Designing an antibody against a death-on-curing family toxin

The site on this toxin poses a problem of mixed chemistry. Nonpolar side chains lie among acids and bases, with loop backbone alongside, so a binder must cover greasy patches while finding partners for the polar groups it buries. The target is a type II toxin-antitoxin system toxin from Cytophagales, possibly a single domain of it.

Target sequence: MITYQEALEIHQTLLEAFGGASGVREEGLLQSALDRPFAGFGESEFYKTPAEKAGAILESVVKNYPFVDGNKRTGYVLMRLLLRQFGADLQATQDEKYDFVISVASGQIAFPKIAAWIQNKLIAKGAR

Starting antibody Fv: VH: EVKLLESGPGLVQPSQTLSLTCTVSGFYIKYSGFSWVRQPPGKGLEWIAAIYLKTRKEYNSALKSRLSINRDTSKSQVFLKMNSLQTEDTAIYFCTRHVHDIPSFYWGPGTMVTVSS VL: DIQMTQSPPSLSASLGDKVTITCQASQDVDFFLAWYQQKPGKAPRQLIRYARIRLLGTPSRFSGSGSGRDFSFSISNVASEDIASYYCLQEGAELTFGAGTKLEIK

A model of the two together, with the target as the first chain:
């Protein structure tokens, strides 16, 4: 699971590398985004596969804007870090990544299609 | 407080199978990945096996045919098995947790394994 | 298989110096590189994750930088408690440690 403190550190590192205004706009929305992948009842989780969990965190960050700036880039990196906790990662070109994140952020694709895209690009960590 | 503690046989003979246990307290192990790392006397660190969330496992390619990593969430334990031991497998074996908020709490102290006739 | 070339294999520094250790990966590992400290007789301690993120409890005089294939780790204002071996670990593929750098204080 990704901790709140780790998410803040990732966000700050990305701002230093790529620019943007610092800060968390809505702390509750950030914590909710980090919690969403493991939400459920008892032992039953709403998001069962790594791709579904990754889609949940990405969608929450890029749509709900918990940060002041850098929500798209931070959302994508947090999604990848979650996948890597399952020994997985994504294989996609820069154009494919950009188009995907824009489609999620604008609401052009619903969650089932977000999860399906991620599943289709899923690779074992370190594969090409 | 999270603690990891390795346990193993200490001394084993060549060709035997090594079985190591990492006992984890203060954390539900289904929420983290774990790895085994070894260090031969006077030498550097070598990552040998990892178990991720759910079922994905990864092994050092040079050792893969001899290794098995598993976990038992009900016992809060992570296991390493290594077949066909040789004297070159003599090392301190460490268990480590993949989440790194406080590094000194996320590594066990290690257990020495000596492979000798 | 990703090869990690860590330099130098050993360093001798005076108190207060700045020292720099480098790791070069044979393939692109993005930002998936960690730095570890191991004091004699102790388990390794992770200091830095994702090339530049200091873990909780890592003093600010430790820093990391780089991405892709080329990574640096620096200790500013070296202190006597920094006597240790330091290792990079690439996490982009099969996990691989660098060969290590032994730091001595003179």
């Amino acid at each position: 699971m990704i901790t709140y403190q780790e998410a803040l550190e990732i966000h700050q590192t990305l701002l230093e590398a790529f620019g943007g205004a610092s800060g968390v706009r809505e702390e509750g929305l950030l914590q909710s985004a980090l919690d969403r992948p493991f939400a459920g009842f008892g032992e039953s989780e709403f998001y069962k596969t790594p791709a579904e969990k990754a889609g949940a965190i990405l969608e929450s960050v890029v749509k709900n804007y918990p940060f002041v700036d850098g929500n798209k880039r931070t959302g994508y990196v947090l999604m990848r870090l979650l996948l890597r906790q399952f020994g997985a990662d994504l294989q996609a070109t820069q154009d494919e990544k950009y188009d995907f994140v824009i489609s999620v952020a604008s609401g052009q694709i619903a969650f089932p299609k977000i999860a399906a895209w991620i599943q289709n690009k899923l690779i074992a960590k370190g594969a090409r | 407080e999270v603690k990891l503690l390795e346990s193993g046989p200490g001394l084993v003979q060549p060709s035997q199978t090594l079985s190591l246990t990492c006992t984890v307290s203060g954390f539900y192990i289904k929420y983290s990945g774990f790895s085994w790392v070894r260090q031969p006397p006077g030498k550097g660190l070598e990552w040998i096996a990892a178990i991720y969330l759910k079922t994905r496992k990864e092994y050092n390619s040079a050792l893969k045919s001899r290794l098995s990593i598993n976990r038992d969430t009900s016992k809060s334990q992570v296991f390493l098995k290594m077949n066909s031991l040789q004297t070159e497998d003599t090392a301190i074996y460490f268990c480590t947790r993949h989440v790194h908020d406080i590094p000194s709490f996320y590594w066990g102290p290690g257990t020495m394994v000596t492979v000798s006739s | 298989d990703i090869q990690m070339t860590q330099s130098p294999p050993s360093l001798s520094a005076s108190l207060g110096d700045k020292v720099t250790i480098t790791c070069q990966a044979s393939q692109d590992v993005d930002f998936f590189l960690a730095w570890y400290q191991q004091k004699p007789g102790k388990a390794p301690r992770q200091l830095i994750r994702y090339a530049r993120i200091r873990l909780l409890g890592t003093p600010s005089r430790f820093s990391g930088s780089g991405s892709g294939r080329d990574f640096s780790f620096s200790i500013s204002n070296v202190a006597s408690e920094d006597i240790a071996s330091y290792y990079c670990l690439q996490e982009g593929a099969e996990l691989t440690f660098g060969a290590g750098t032994k730091l001595e204080i003179k």

Nothing here has been tested at the bench: all structures and effects on binding are a model's predictions. Numbering runs sequentially along each chain. Binder residues are labelled heavy or light, and unlabelled residues belong to the target. Each trial mutates the baseline, the best design so far.

1. Heavy D101S + light F31Y + light F32S + light I53T. In CDR-L1, light F32 rests against R80, L81 and R84, while light I53 in CDR-L2 covers E9 and I10; the other two only graze the target. The calculation disfavors the set. The antibody adopts a different pose, with light S32 detached and light T53 just reaching E16. Shrinking two nonpolar side chains probably removes support for the original fit.

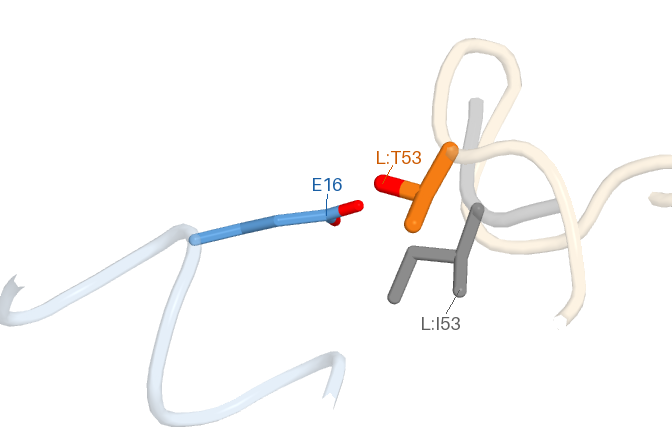
Light I53T near E16, with the old binder laid onto the new pose; in close-ups the old side chain is gray, the new one orange and target residues blue. Dashes in these pictures mark polar contacts in a single prediction; the text follows the consensus of the predictions, so the two can differ.

2. Light D30N + light Y50H + light E91D. Light D30 forms a salt bridge with R80, light Y50 covers I10 and L81, and light E91 in CDR-L3 makes backbone hydrogen bonds to R84 and K125. Predicted affinity is lower. Light D91 gains salt bridges to R84 and K125, but neutral light N30 releases R80 and light H50 keeps only L81. Those losses may outweigh the gain.

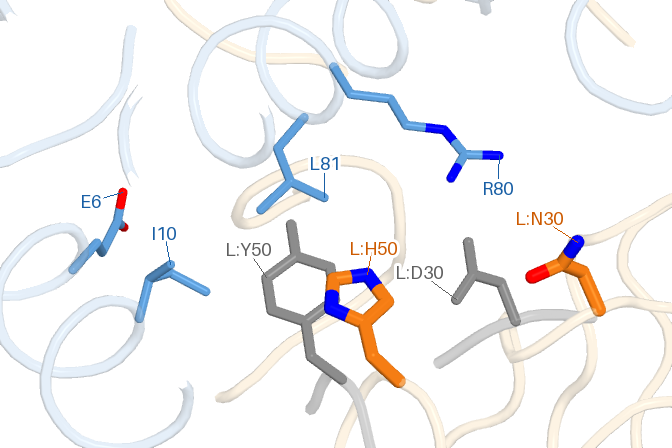
Light Y50H and light D30N with E6, I10, R80 and L81.

3. Light Y50F + light I53N. Both original residues touch I10, with light Y50 also reaching L81 and light I53 reaching E9. The pair is disfavored by the calculation. Light F50 keeps its contacts, while light N53 trades its packing for a hydrogen bond to T13. That may be a poor exchange, although the missing tyrosine hydroxyl could also matter.

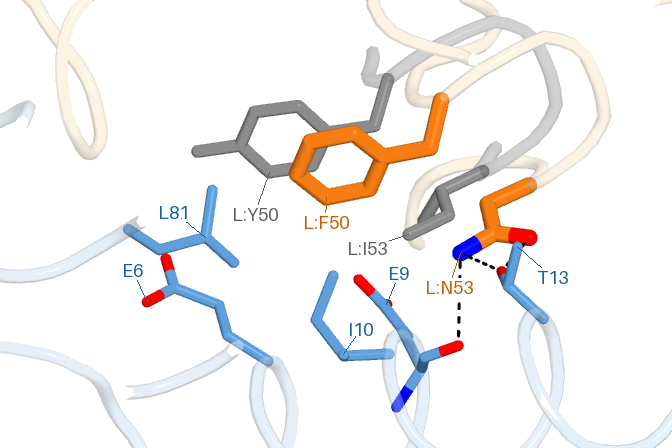
Light Y50F and light I53N with E6, E9, I10, T13 and L81.

4. Heavy Y31F + heavy R56Y + heavy D101W + light G92Q. Heavy Y31 touches M1, and heavy D101 skims T3. Heavy R56 in CDR-H2 lies along F86, G87 and A124, hydrogen-bonding to the G87 backbone, while light G92 bonds backbone to backbone with G126. Predicted affinity is far lower. No reliable complex emerges, so contacts cannot identify the cause.

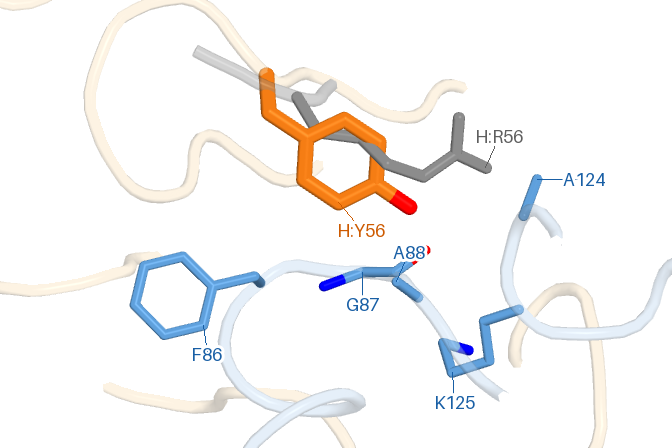
Heavy R56Y, laid onto the earlier design's pose, with F86, G87, A124 and K125.

5. Heavy R56M + heavy D101Y + light R52K + light E91Q. Heavy R56 and heavy D101 start as in trial 4, light R52 touches T13, and light E91 bonds to R84 and K125. The calculation strongly disfavors this combination and cannot place the antibody with confidence. Like trial 4, it replaces heavy R56 and puts an aromatic ring at heavy 101, but neither mutation is isolated.

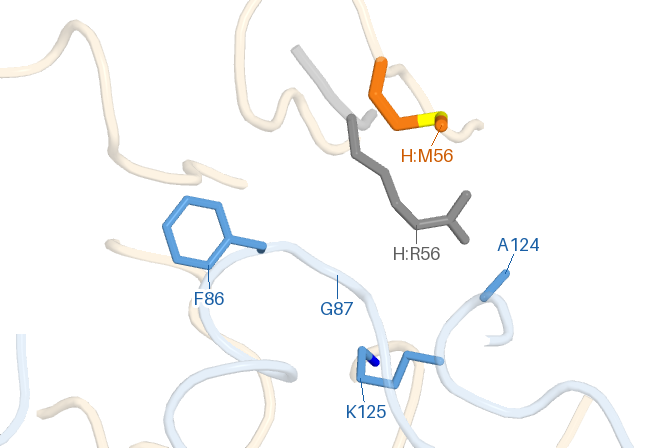
Heavy R56M, laid onto the earlier design's pose, with F86, G87, A124 and K125.

6. Light F32G + light L95I. Light F32 spans R80, L81 and R84, whereas light L95 only brushes K125. Predicted affinity is much lower. The pose changes, and neither new residue holds a contact. The missing ring is the likelier cause, since it can cover both leucine and the hydrocarbon stems of the arginines.

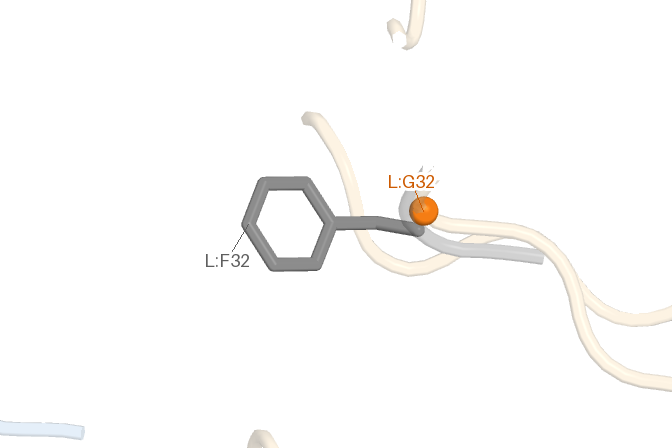
Light F32G, with the old binder laid onto the new pose and no target residue close enough to draw.

7. Light D30E + light E91D. These acids engage R80 by salt bridge and R84 and K125 by backbone hydrogen bonds, respectively. The calculation favors the pair, which becomes the baseline. Light E30 keeps R80, and light D91 adds salt bridges to R84 and K125. In CDR-H3, heavy H100 gains E6 and heavy D101 gains R84. Since light E91D also appeared in trial 2, its value may depend on keeping the acid at light 30 or the tyrosine at light 50.

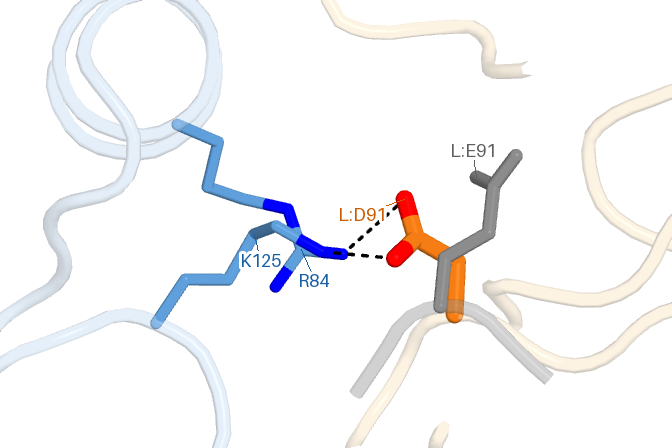
Light E91D with R84 and K125.

8. Heavy L53I + heavy K54G + light G92Y + light E94L. Heavy L53 covers Q85 and F86, bonding backbone to backbone with Q85; heavy K54 touches F86 and bonds to the K48 backbone. Light G92 now only skims R84 and G126, and light E94 grazes G126. Predicted affinity is higher, and all four mutations carry forward. Heavy I53 preserves its contacts, while heavy G54 and light L94 touch little or nothing. Light Y92 makes a backbone hydrogen bond to R84 and lies against G126, a plausible but unproven source of the gain.

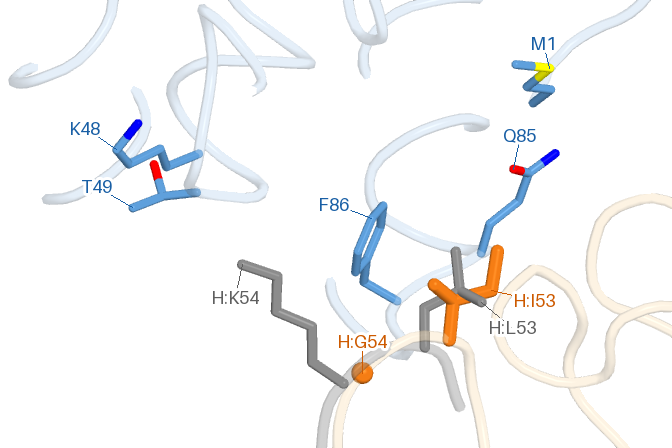
Heavy L53I and heavy K54G with K48, Q85 and F86.

9. Heavy Y52L + light F32I + light R49M + light R52K. Heavy Y52 covers Q85, F86 and G87 and hydrogen-bonds to K125; light F32 spans R80, L81 and R84. Light R49, a framework residue, pairs with E9, and light R52 with E16. The set is heavily disfavored by the calculation. The pose shifts, both salt bridges vanish, heavy L52 keeps only Q85, and light I32 makes glancing contact. Branched side chains seem poor substitutes for these rings, though the lost charge pairs may count too.

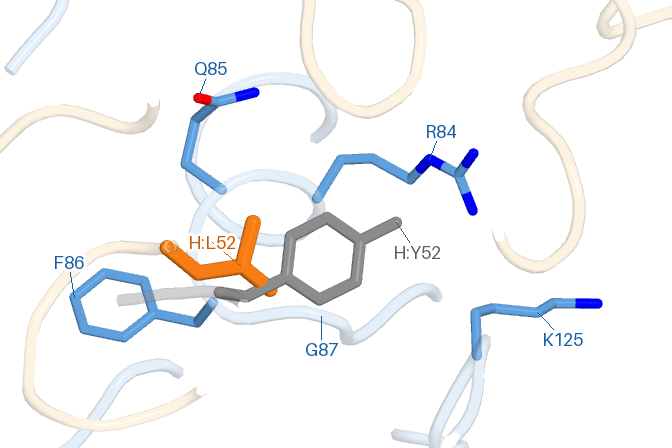
Heavy Y52L with Q85, F86, G87 and K125.

10. Heavy D101T + light Y50M + light Y92T + light A93H. Heavy D101 pairs with R84 and light Y50 touches I10. Light Y92 bonds to R84 and, like light A93, rests against G126. Predicted affinity comes out lower. In a shifted pose, light H93 bonds to the G126 backbone and light M50 moves to L81. Both threonines make only faint contact, so a looser hold on R84 may be responsible.

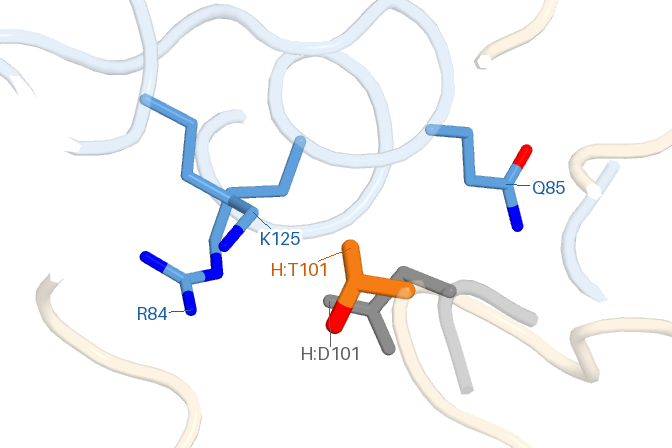
Heavy D101T with R84, Q85 and K125.

11. Heavy E58D + heavy V99S + heavy H100A. Heavy E58 grazes G87 and K125, heavy V99 has no lasting contact, and heavy H100 touches and hydrogen-bonds to E6. The calculation favors this set, making it the baseline. Heavy S99 bonds to E6 and, through backbone, to Q85; heavy A100 makes a backbone bond to E6. Heavy Y31 gains F38 and a backbone bond with M1, while heavy D58 is detached and heavy D101 leaves R84. Smaller side chains probably let CDR-H3 settle closer.

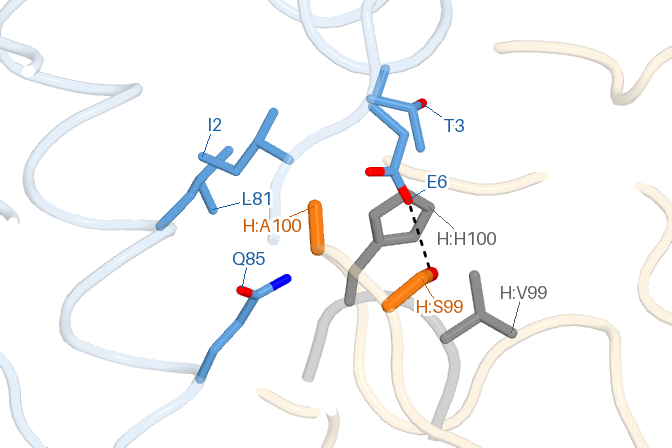
Heavy H100A and heavy V99S with I2, T3, E6, L81 and Q85.

12. Heavy I53L + heavy G54L + heavy D101H + light Y92W. Heavy I53 holds Q85 and F86, heavy G54 skims F86, heavy D101 sits near the like charge of E6, and light Y92 engages R84 and G126. Predicted affinity is lower. Heavy L53 and light W92 preserve their contacts, heavy L54 covers P50 and F86, and heavy H101 reaches R84. However, heavy S99 loses Q85 and heavy A100 loses its packing against E6, suggesting that added bulk unsettles CDR-H3.

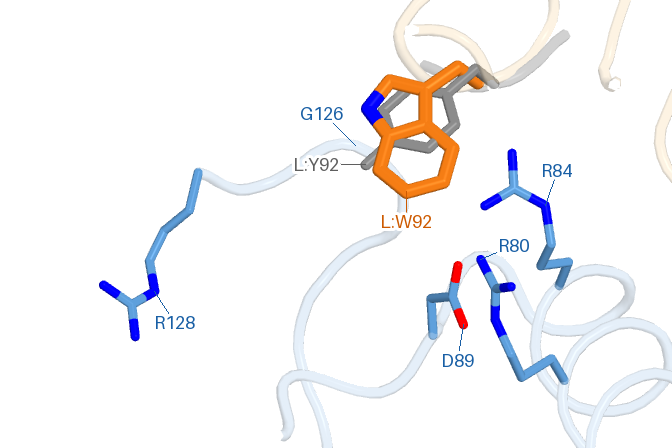
Light Y92W with R80, R84, G126 and R128.

13. Heavy D101L + heavy P103I + light A93G. Heavy D101 lies near E6, heavy P103 has no stable contact, and light A93 touches G126 and makes a backbone bond to K125. Predicted affinity is essentially unchanged, so the baseline stays. Light G93 keeps its bond, and neither new heavy residue engages the target. Removing the like charge brings no evident net benefit here.

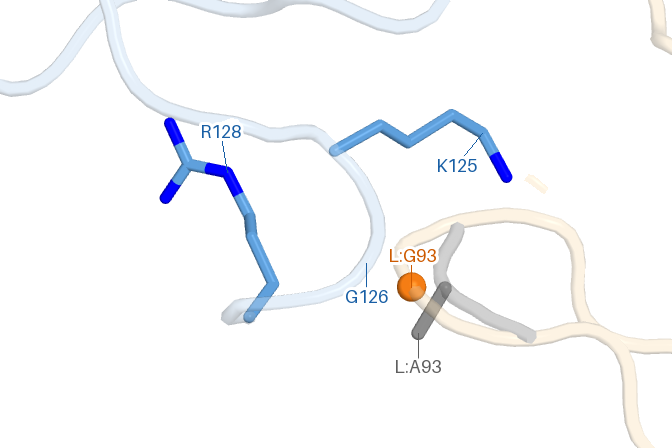
Light A93G with K125, G126 and R128.

14. Heavy R56V + heavy D101L + light F31Y. Heavy R56 covers F86 and G87, heavy D101 neighbors E6, and light F31 brushes I10 and V77. The calculation shows no clear preference, leaving the baseline in place. Heavy V56 keeps only G87, while heavy L101 finds I10 and L81. New packing may offset lost backbone bonds to M1 and Q85. Arginine at heavy 56 appears replaceable in this setting.

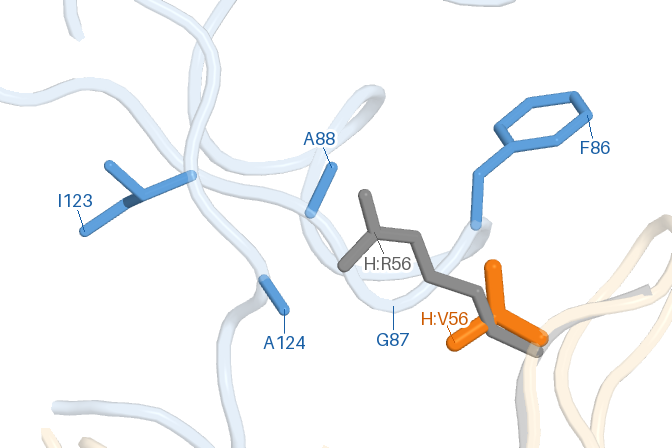
Heavy R56V with F86, G87 and A124.

15. Heavy R56V + heavy D101L + heavy S104A. The first two start as in trial 14, and heavy S104 has no persistent target contact. This version is disfavored by the calculation. Heavy V56 again keeps G87, heavy L101 now meets E6 and I10, and heavy A104 remains detached. Bonds from heavy S99 to E6 and heavy Y31 to M1 disappear. Heavy S104 might support the loop's shape, but the absence of light F31Y could also explain the difference.

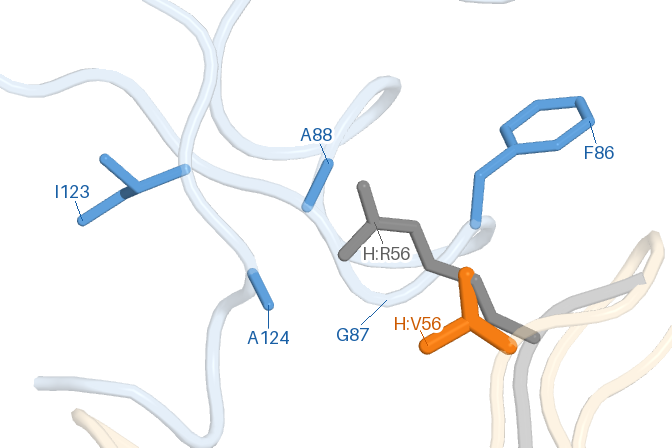
Heavy R56V with F86, G87, I123 and A124.

16. Heavy Y31V + heavy G54V + light D28Y + light L95Y. Heavy Y31 in CDR-H1 covers M1 and F38 and bonds to the M1 backbone. Heavy G54 skims F86, light L95 skims K125, and light D28 has no regular partner. Predicted affinity is lower. Heavy V54 gains F86 and light Y95 bonds to K125, while light Y28 stays free. Heavy V31 hardly reaches the target, and CDR-H3 loses backbone bonds to E6 and Q85, losses that probably dominate.

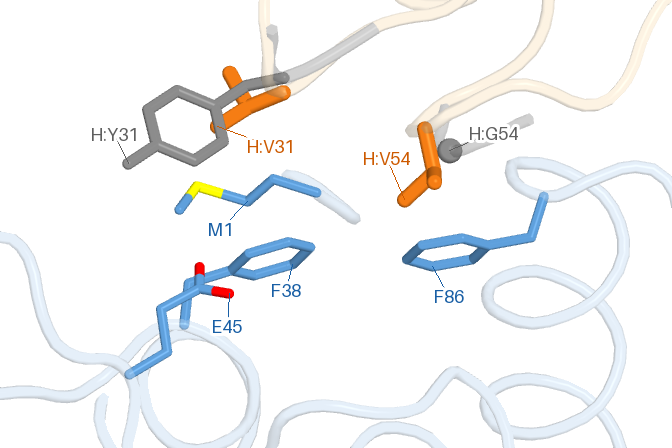
Heavy Y31V and heavy G54V with M1, F38, E45 and F86.

17. Heavy S99W + light Y92R. Heavy S99 bonds to E6 and Q85, while light Y92 engages R84 and G126. The calculation disfavors the pair by a wide margin. Heavy W99 loses both bonds, and light R92, despite keeping its backbone bond, puts positive charge beside R80 and R84. Crowding and repulsion probably both contribute.

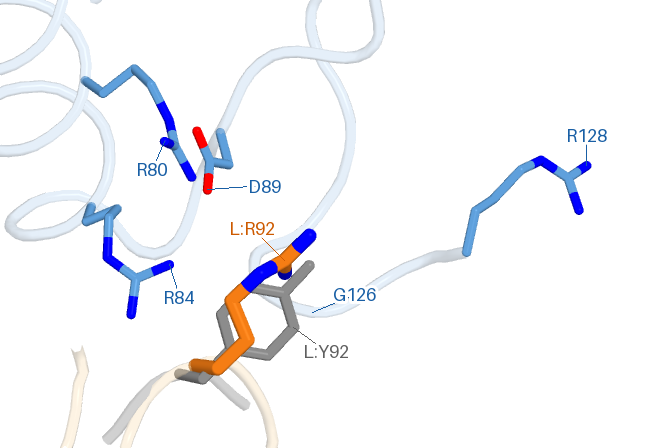
Light Y92R with R80, R84, G126 and R128.

The best design comes from trial 11 and has far higher predicted affinity than the start, with a confidently modelled interface. It carries heavy L53I + K54G + E58D + V99S + H100A and light D30E + E91D + G92Y + E94L.

Final sequence: VH: EVKLLESGPGLVQPSQTLSLTCTVSGFYIKYSGFSWVRQPPGKGLEWIAAIYIGTRKDYNSALKSRLSINRDTSKSQVFLKMNSLQTEDTAIYFCTRHSADIPSFYWGPGTMVTVSS VL: DIQMTQSPPSLSASLGDKVTITCQASQDVEFFLAWYQQKPGKAPRQLIRYARIRLLGTPSRFSGSGSGRDFSFSISNVASEDIASYYCLQDYALLTFGAGTKLEIK

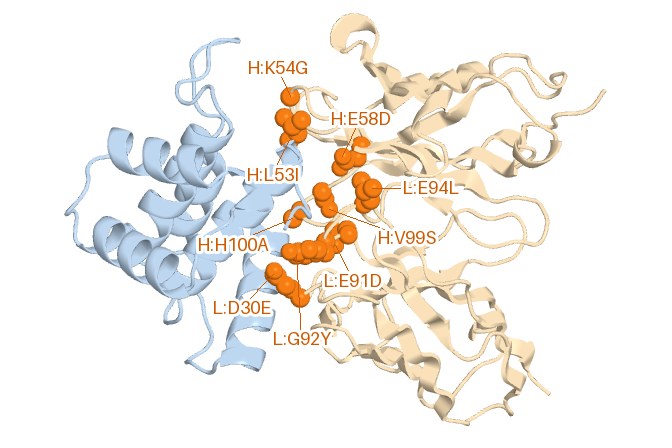
The final complex, with the target pale blue, the binder pale orange and side chains that differ from the start as orange spheres.

What does this target want? Because mutations came in groups, preferences at single positions remain inferences. The predictions favor aromatic rings at light 32 over R80, L81 and R84, heavy 52 over Q85 to G87, and heavy 31 against M1 and F38. They also favor tyrosine at light 50 by I10 and light 92 by G126, with branched nonpolar residues at heavy 53 and light 53.

Among charges, the predictions favor acids at light 30 and 91 near R80, R84 and K125, and arginine at light 49 opposite E6 and E9. Small residues at heavy 99 and 100 appear to allow close hydrogen bonding to E6 and Q85. Heavy 56 and 101 tolerate some nonpolar replacements, without a predicted gain. The calculations argue against shrinking the main rings, adding bulk at heavy 54 or 99, placing aromatics at heavy 101, and bringing positive charge beside R80 and R84.